The target is a DUF1997 domain-containing protein from Mesangiospermae.

Target sequence: MMKLQKLPLRPPIPPPTTTTIRRCEAVRAAAADEGGGSSSGTGTGSRRANLCAQRKERIKLPPDYHYGAATTTTSTSGSAFLFSDFLRHPSGVQALLNSRALQSFEPLDSNTYRCTLHRIQFLKIEVAPVMDLRVTPTTEDCTVEMLSCRFEGSEIVKQQNNLFSAFMRNHITWDTVGYEPCLDVDVSLKVTLEVYTKPFSLLPISAVEKPGNLLMQGLLDRLVPLLIEQLLRDYEAWVNEQLAESS

Starting minibinder: MSLEEELEKLLEKLGDPFMGMVLFVFIIYKAYNKPNNSDNEEDKEKDEEFLRKFVEAFKEMKKAAEKL

A model of the two together, with the target as the first chain:
């Protein structure tokens, strides 16, 4: 999940997360029941593999994160620099967008940005990823969605855009006011692949989806701790910056 | 040889449909790979373990395909 960058924070409608995850799981279950049975399971019929993964983490926030600013003589009107304040601040939006990885971005609407990441070299392939990211902060949670991921580069790279699609949803909730402040992060990932190449196109779809799901889960298992670690470091940096500016 | 060379050979055999998935995984990895973390031996080991598991999963798919 890419962190999202600066944006005026507007609370949008929150409910699709659970429905989207359920729909992914329901589509996979239905595809297993119907797609596997009715989709021309004759080896050359269905070409689409649907992959899903999800990872939830709960992290206990150290008291210093929501009180770090409160120990200064210049802290604002009795409020600490809360995590929820950070996410509504432009620096918090930049952290959510992972602006370090962005070469550029273009607003598509009030909550959605087309983000071009820095060109990277993978093996012998040069690619510039382009992601449409939607940031939906409210007073109680924040949702970051990668609505699409496209590749720019050589013709071979661009052809993948017809064969691959991905959607990622990161739902962030927090309780930074209670006795034990905590952060909850729920990341879900849905990937589709068109499998044209023989002999792989002759496999039962489950022979592609089962190892593919393990890969997607492995990605989330590595990614989610990194996402949380980075978000918390950005929060700490923001608090320190606020303290320095209020001297 | 190296895990990168092994992955390259696997991608040649798996064809175009799987390249998007590999690119996506690599892109996500690079997006969260910070310069300060690049010096951490523990992070390097975790990254190599992840990549090894990735290569092994593709080998499983190739193995299944060879039975056809």
């Amino acid at each position: 999940m890419m962190k999202l960058q600066k944006l005026p924070l507007r609370p949008p409608i929150p409910p699709p997360t659970t429905t989207t995850i359920r729909r992914c799981e329901a589509v996979r279950a239905a595809a297993a029941d119907e797609g596997g049975g009715s989709s021309s399971g004759t080896g050359t019929g269905s070409r689409r593999a649907n992959l899903c993964a999800q990872r939830k983490e709960r992290i206990k926030l150290p008291p210093d994160y929501h009180y770090g600013a409160a120990t200064t003589t210049t802290s604002t009107s009795g409020s600490a620099f809360l995590f929820s304040d950070f996410l509504r601040h432009p620096s918090g939006v930049q952290a959510l967008l992972n602006s370090r990885a962005l070469q550029s971005f273009e607003p598509l609407d009030s909550n959605t940005y087309r983000c071009t990441l820095h060109r990277i070299q993978f093996l012998k392939i040069e690619v510039a990823p382009v992601m449409d990211l939607r940031v939906t902060p409210t007073t109680e949670d924040c949702t970051v969605e990668m609505l699409s991921c496209r590749f720019e580069g050589s013709e071979i790279v661009k052809q993948q855009n017809n064969l691959f699609s991905a959607f990622m949803r990161n739902h962030i909730t927090w309780d930074t006011v209670g006795y034990e402040p905590c952060l909850d992060v729920d990341v879900s990932l849905k990937v589709t692949l068109e499998v044209y190449t023989k002999p792989f196109s002759l496999l039962p779809i489950s022979a592609v989806e089962k190892p593919g799901n393990l890969l997607m889960q492995g990605l989330l298992d590595r990614l989610v701790p990194l996402l949380i670690e980075q978000l918390l470091r950005d929060y700490e940096a923001w608090v320190n910056e606020q303290l320095a500016e209020s001297s | 040889m190296s895990l990168e060379e092994e992955l390259e050979k696997l991608l040649e055999k798996l064809g175009d449909p799987f390249m998007g998935m590999v690119l996506f995984v690599f892109i996500i990895y690079k997006a969260y790979n910070k310069p300060n973390n690049s010096d951490n031996e523990e992070d390097k080991e975790k990254d190599e373990e992840f990549l090894r598991k990735f290569v092994e999963a593709f080998k499983e798919m190739k193995k299944a395909a060879e039975k056809l």

All structures and binding changes here were computed, not measured, and reflect how a model judged each variant's interface.

The first step made two swaps in the binder, N37->Q and L68->A. N37, in the loop after the second helix, had no steady partner, while the C-terminal L68 rested on the target's L202 and L203. The pair was predicted to be harmless, with no real gain, so the starting design remained the parent sequence. Q37 found no partner either, and A68 only grazed L203, suggesting that little depended on that terminal contact.

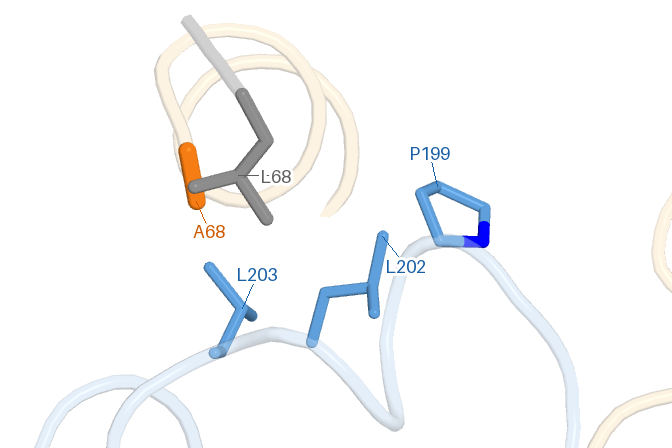
L68->A near the target's P199, L202 and L203, with the old side chain in gray, the new one in orange and target residues in blue. Here and below, any dashes link polar atoms that lie close in one sampled model; some don't hold up in repeat predictions, and the text doesn't count them.

Next came L11->Q in the first helix and N36->Y at the end of the second. L11 had leaned on the target's F122, and N36 had no lasting contact. This step was predicted to be helpful, and both swaps entered the parent sequence. Q11 brushed the target's L123 and I125, while Y36 settled against R100 and Q230. A tyrosine ring can cover the long stems of such polar side chains, a plausible source of the gain, though neither swap was tested alone.

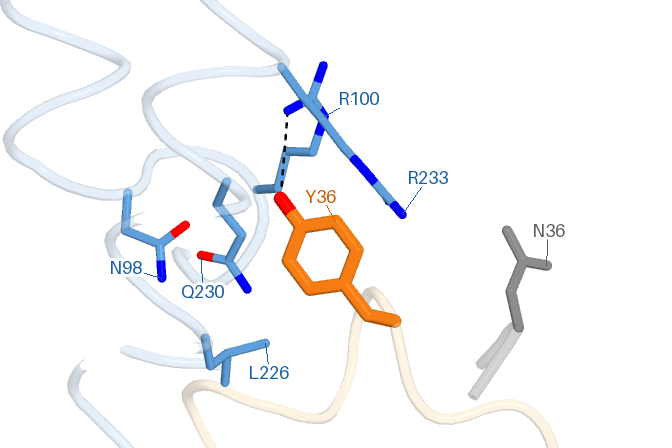
N36->Y near the target's N98, R100, L226 and Q230, with the old binder laid onto the new pose.

L23->Y and A31->L both enlarged residues in the second helix. L23 had no steady contact in the parent sequence, and A31 sat against the target's L117 and P129. The prediction was that they were harmful, and they were dropped. Y23 reached the target's F122, V127, F151, V157 and Q160, but L31 kept only L117, and the binder's I27 and I28 lost some of their hydrophobic packing. The added bulk may have kept the helix from seating closely.

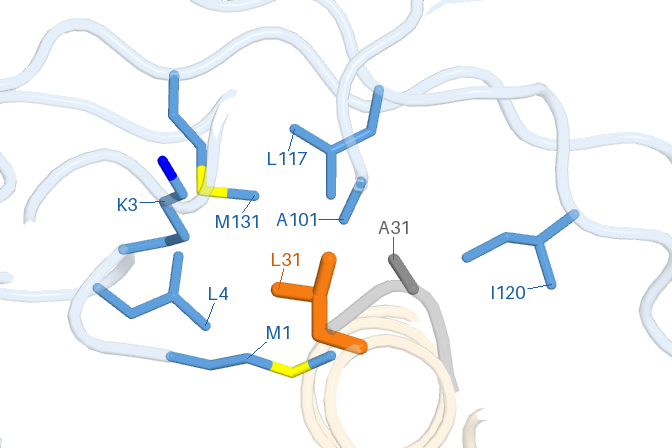
A31->L near the target's A101, L117, I120 and M131.

The following step paired N33->T with E60->M. N33, in the second helix, lay against the target's L226, while E60, in the third, had no regular partner. Together they were predicted to be very helpful and were carried forward. T33 only skimmed the target's R222, L223 and L226, but M60 packed against K210 and P211, and the binder's F18, M21 and F24 picked up hydrophobic contacts. A flexible, nonpolar methionine should suit a proline ring and a lysine stem, although the credit belongs to the pair.

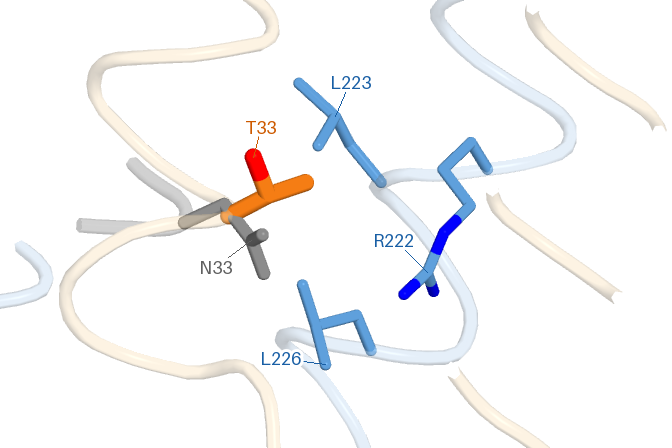
N33->T beside the target's R222, L223 and L226.

V22->T and P35->A followed, both in the second helix, where V22 touched the target's L215 and P35 touched R100 and A101. The model predicted a helpful change, and both joined the parent sequence. The new residues kept the same partners, so their own contacts do not explain the gain. Alanine may have made a more regular helix end than proline. Elsewhere, the binder's F18 added contacts with the target's L193 and G212, and D16 regained a backbone hydrogen bond to Q160.

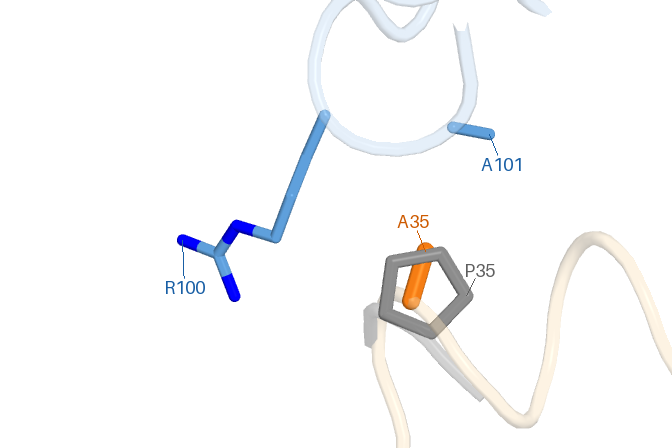
P35->A beside the target's R100 and A101.

Then came K30->P in the second helix and M60->I in the third. K30 had only a glancing contact with the target's I120, and M60 lay on K210 and P211. This combination was predicted to be very harmful and was discarded. P30 did pack against I120, but proline lacks the backbone NH that a helix needs and could have distorted this central segment. The shorter, branched I60 also lost K210.

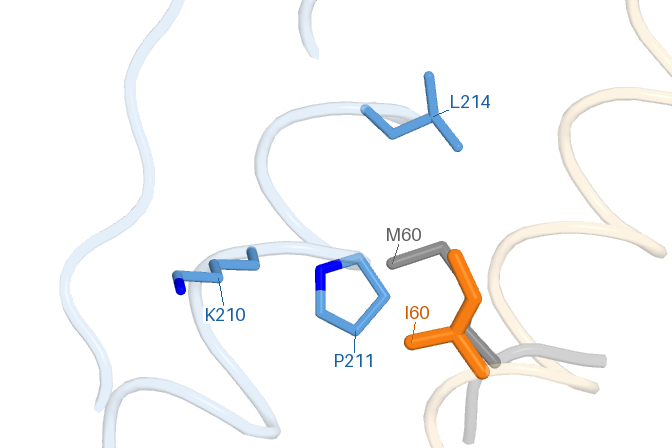
M60->I near the target's K210, P211 and L214.

E8->K reversed a charge in the first helix, at a residue touching the target's L123. It came with L68->M, whose leucine now rested on the target's P199, L202 and L203. Predicted to be harmless but no better, the step left the parent sequence unchanged. Both new side chains kept the old partners, so the sign of the charge at position 8 seemed to matter little.

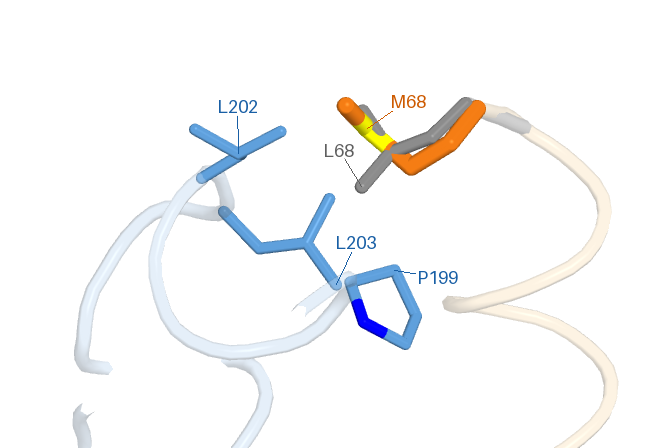
L68->M beside the target's P199, L202 and L203.

The next step placed leucine at two sites, A35->L and F50->L. A35 sat against the target's R100 and A101, while F50, in the third helix, covered G218, L219 and R222. A very harmful effect was predicted, and neither swap was kept. L35 held only R100, and L50 only G218. Glycine leaves an open patch on a helix that a broad ring can fill, and leucine probably covered it less well. Crowding at position 35 may also have contributed.

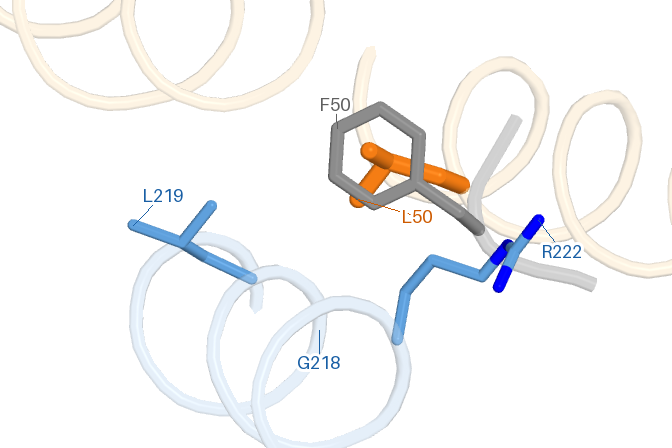
F50->L near the target's G218, L219 and R222.

Y32->W was tried with D43->G. Y32, in the second helix, nestled among the target's N98, A101, L117, M131, L223 and L227, and D43, in the third, formed a salt bridge with R222. These swaps were rejected after being predicted to be very harmful. W32 retained L223 and L227 and added L226 but lost the other partners, as though the larger ring no longer fitted. G43 gave up the salt bridge and may have loosened its helix too.

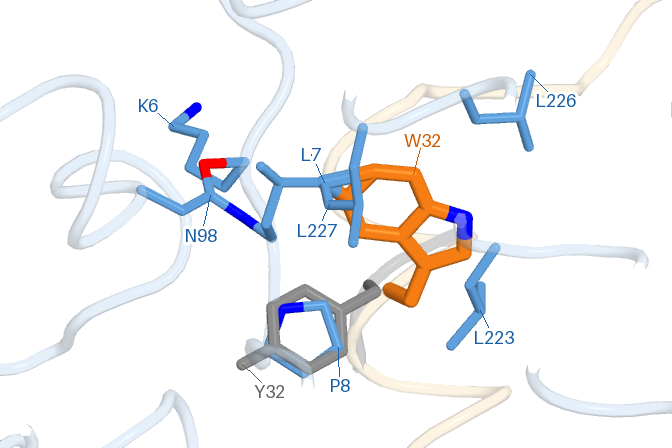
Y32->W near the target's N98, L223, L226 and L227.

F50->V and M60->Q both altered the third helix, where F50 spanned the target's G218, L219 and R222, and M60 met K210 and P211. The step was predicted to be harmful, so the parent sequence stood. V50 reached only R222, and Q60 only P211. As with leucine, a smaller residue at position 50 covered less of the target helix, and the polar glutamine may have been a poorer match than methionine at position 60.

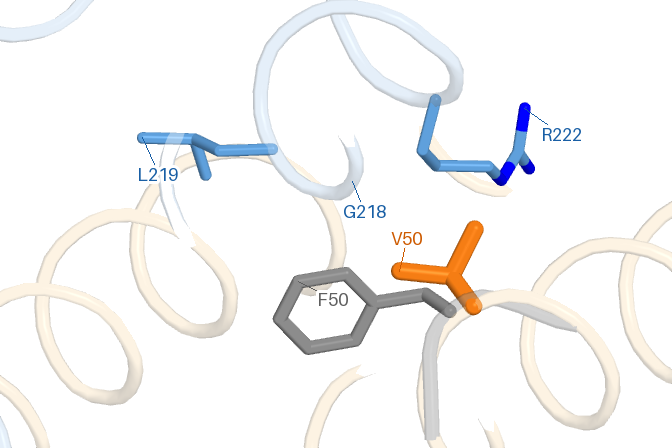
F50->V near the target's G218, L219 and R222.

Two conservative swaps came next, Y36->F and D43->E. In the parent sequence, Y36 hydrogen-bonded to the backbone of the target's N98 and R100 and packed against them as well as L226, L227 and Q230. D43 was paired with R222. The predicted effect was harmful, and both were set aside. F36 preserved the packing but lost the hydrogen bonds. E43 kept the salt bridge, yet its longer reach brought a negative charge near the target's E229. Either change could have been costly.

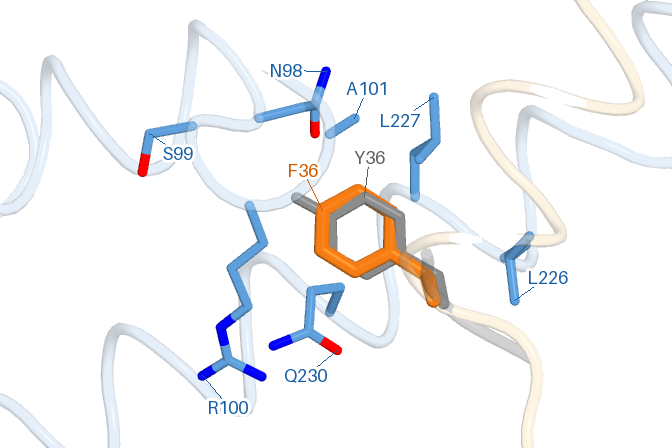
Y36->F among the target's N98, R100, L226, L227 and Q230.

F26->W and M60->Y introduced larger rings. F26, in the second helix, lay against the target's F122, and M60 against K210 and P211. The model predicted the pair to be harmful, and it was not retained. W26 found nothing beyond F122, while Y60 traded K210 for A207. Isoleucine, glutamine and tyrosine at position 60 had all lost K210, hinting that methionine's slender reach fitted well, though each came with another swap.

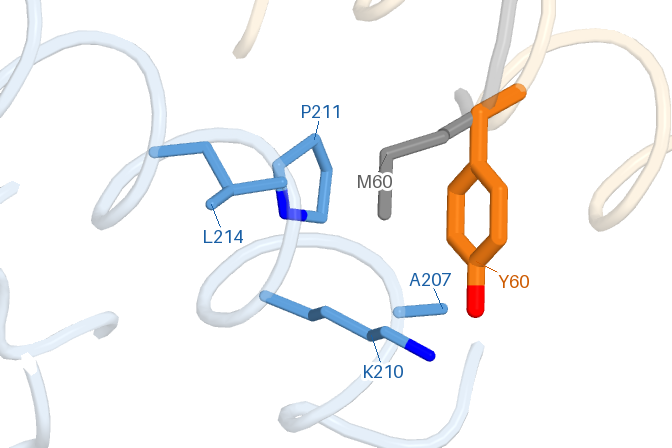
M60->Y near the target's A207, K210, P211 and L214.

The neighbouring swaps K30->F and A31->I changed the second helix where it passed the target's I120, which K30 grazed and A31 packed against. They were predicted to be harmful and went no further. F30 reached the target's F122, and I31 touched A101, L117, I120 and P129, but the binder's L14, G15 and F18 lost contacts farther along. As in the step with A31->L, extra bulk here may have disturbed how the helix sat.

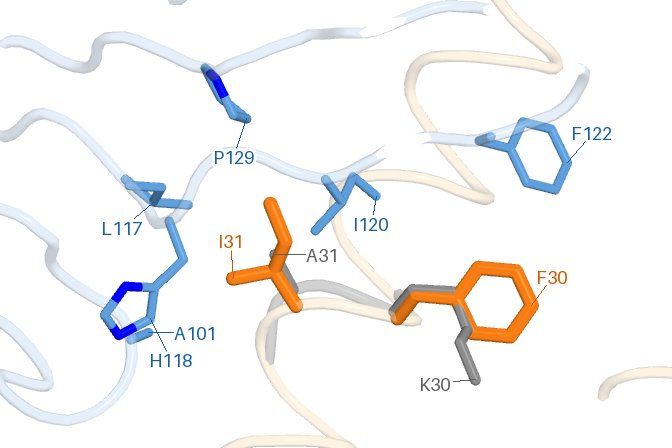
A31->I and K30->F near the target's A101, L117, I120, F122 and P129.

Y29->W and D47->Y involved two residues facing the target's R222. Y29 packed against it from the second helix, and D47 formed a salt bridge from the third. The outcome was predicted to be very harmful, and the parent sequence was kept. W29 touched the target's L219 and R222, but Y47 merely brushed F122, and the whole binder shifted. Losing an acidic partner for R222 while adding bulk could explain the displacement.

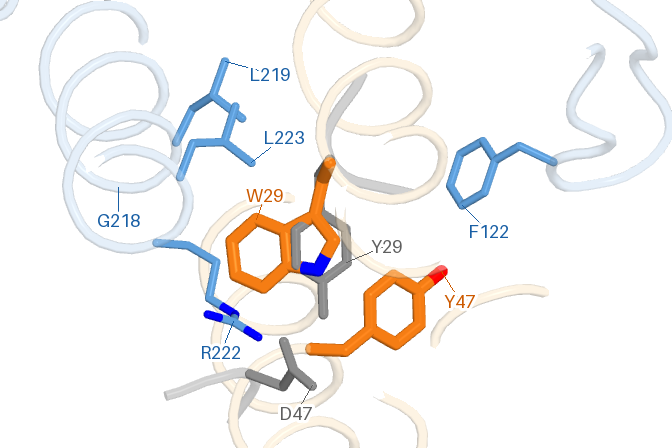
Y29->W and D47->Y near the target's F122, L219 and R222.

Y36->F returned, now with I27->Y. I27, midway along the second helix, contacted the target's I120, V127, P129 and F151, and Y36 had its packing and backbone hydrogen bonds around N98 and R100. This pairing was predicted to be harmless, though with no advantage to carry forward. Y27 exchanged P129 and F151 for F122 and I125, while F36 again packed without hydrogen bonding. Unless Y27 compensated, the hydroxyl at position 36 was dispensable, making D43->E the likelier cause of the earlier setback.

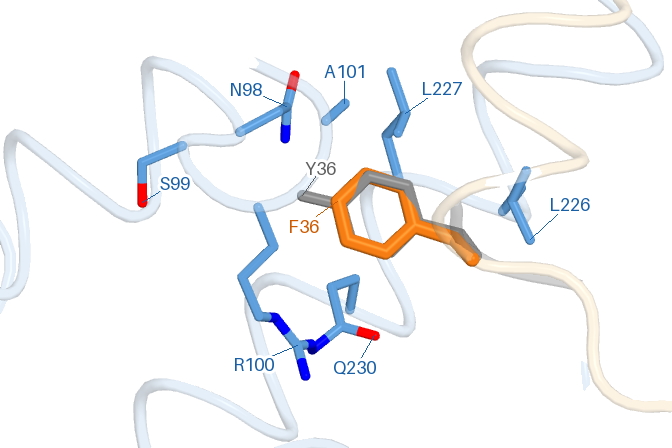
Y36->F among the target's N98, R100, A101, L226, L227 and Q230.

F18->I was combined with E56->I. F18, early in the second helix, sat among the target's L193, V208, P211 and G212, and E56, in the third, touched L214. The swaps were predicted to make little difference and were not adopted. I18 kept V208 and found V195 and F200, while I56 stayed on L214. This hydrophobic region apparently accepted more than one shape at position 18.

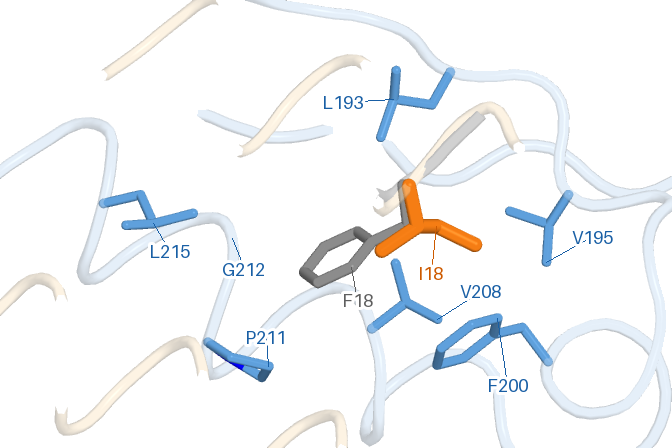
F18->I near the target's L193, V195, F200, V208 and P211.

Another step combined D16->Q with I27->F. D16, in the loop before the second helix, touched the target's F200 and made a backbone hydrogen bond to Q160, while I27 lay on I120, V127, P129 and F151. The predicted result was harmless but neutral, leaving the parent sequence in place. Q16 hydrogen-bonded to the target's T197 and the backbone of E194 and Y196, and F27 took the same partners as Y27 had. The new contacts may simply have balanced those given up.

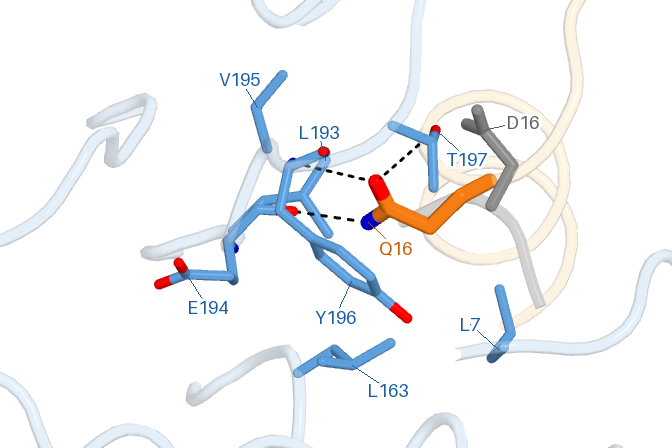
D16->Q near the target's L163, E194, Y196 and T197.

E8->D and F24->M both trimmed side chains. E8 touched the target's L123, and F24, in the second helix, contacted F151, V157, Q160 and F164. No appreciable change was predicted, and neither was kept. D8 had no steady partner, again suggesting a minor role for that position. M24 held on to F151 and Q160, perhaps enough to stand in for the ring.

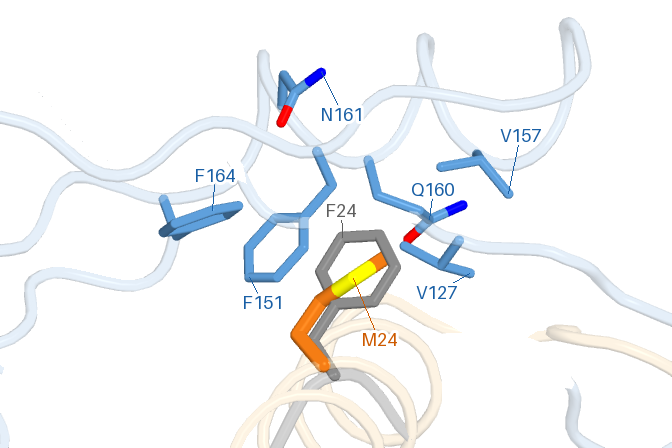
F24->M near the target's F151, V157, Q160 and F164.

The best design carried L11->Q, V22->T, N33->T, P35->A, N36->Y and E60->M. It was predicted to bind much better than the start, with a confidently modelled interface.

Final sequence: MSLEEELEKLQEKLGDPFMGMTLFVFIIYKAYTKAYNSDNEEDKEKDEEFLRKFVEAFKMMKKAAEKL

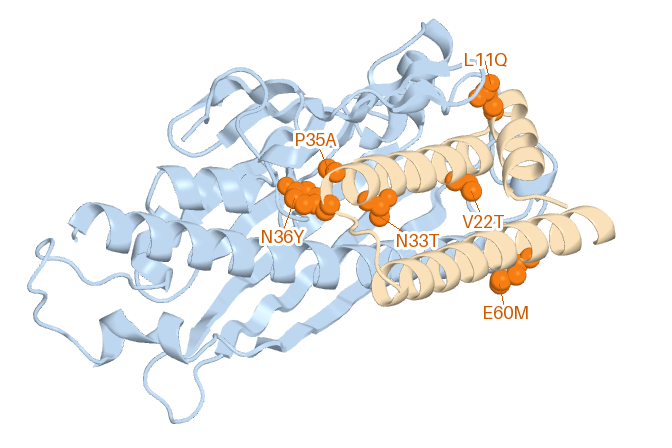
The final complex, with the target in pale blue, the binder in pale orange and side chains that differ from the start as orange spheres.

For this target, the predictions favor a second helix that lays nonpolar side chains at binder positions 18, 21, 24, 25, 27 and 28 along the hydrophobic surface around the target's F151, L193, L215 and L219. Positions 18, 24 and 27 tolerated other hydrophobic or aromatic shapes. Toward that helix's end, the preferred pattern was alanine at 31 and 35, tyrosine at 32, and an aromatic ring at 36 against the target's R100 and Q230.

In the third helix, the predictions favor aspartates at 43 and 47 facing the target's R222, phenylalanine at 50 over G218, and methionine at 60 against K210 and P211. Binder positions 8 and 68 appeared forgiving. Because every swap was tested in a pair, these preferences remain inferences. They argue against proline in the middle of the second helix, extra bulk at 31, 32 or 35, a smaller residue at 50, and removing the acids that meet the target's R222.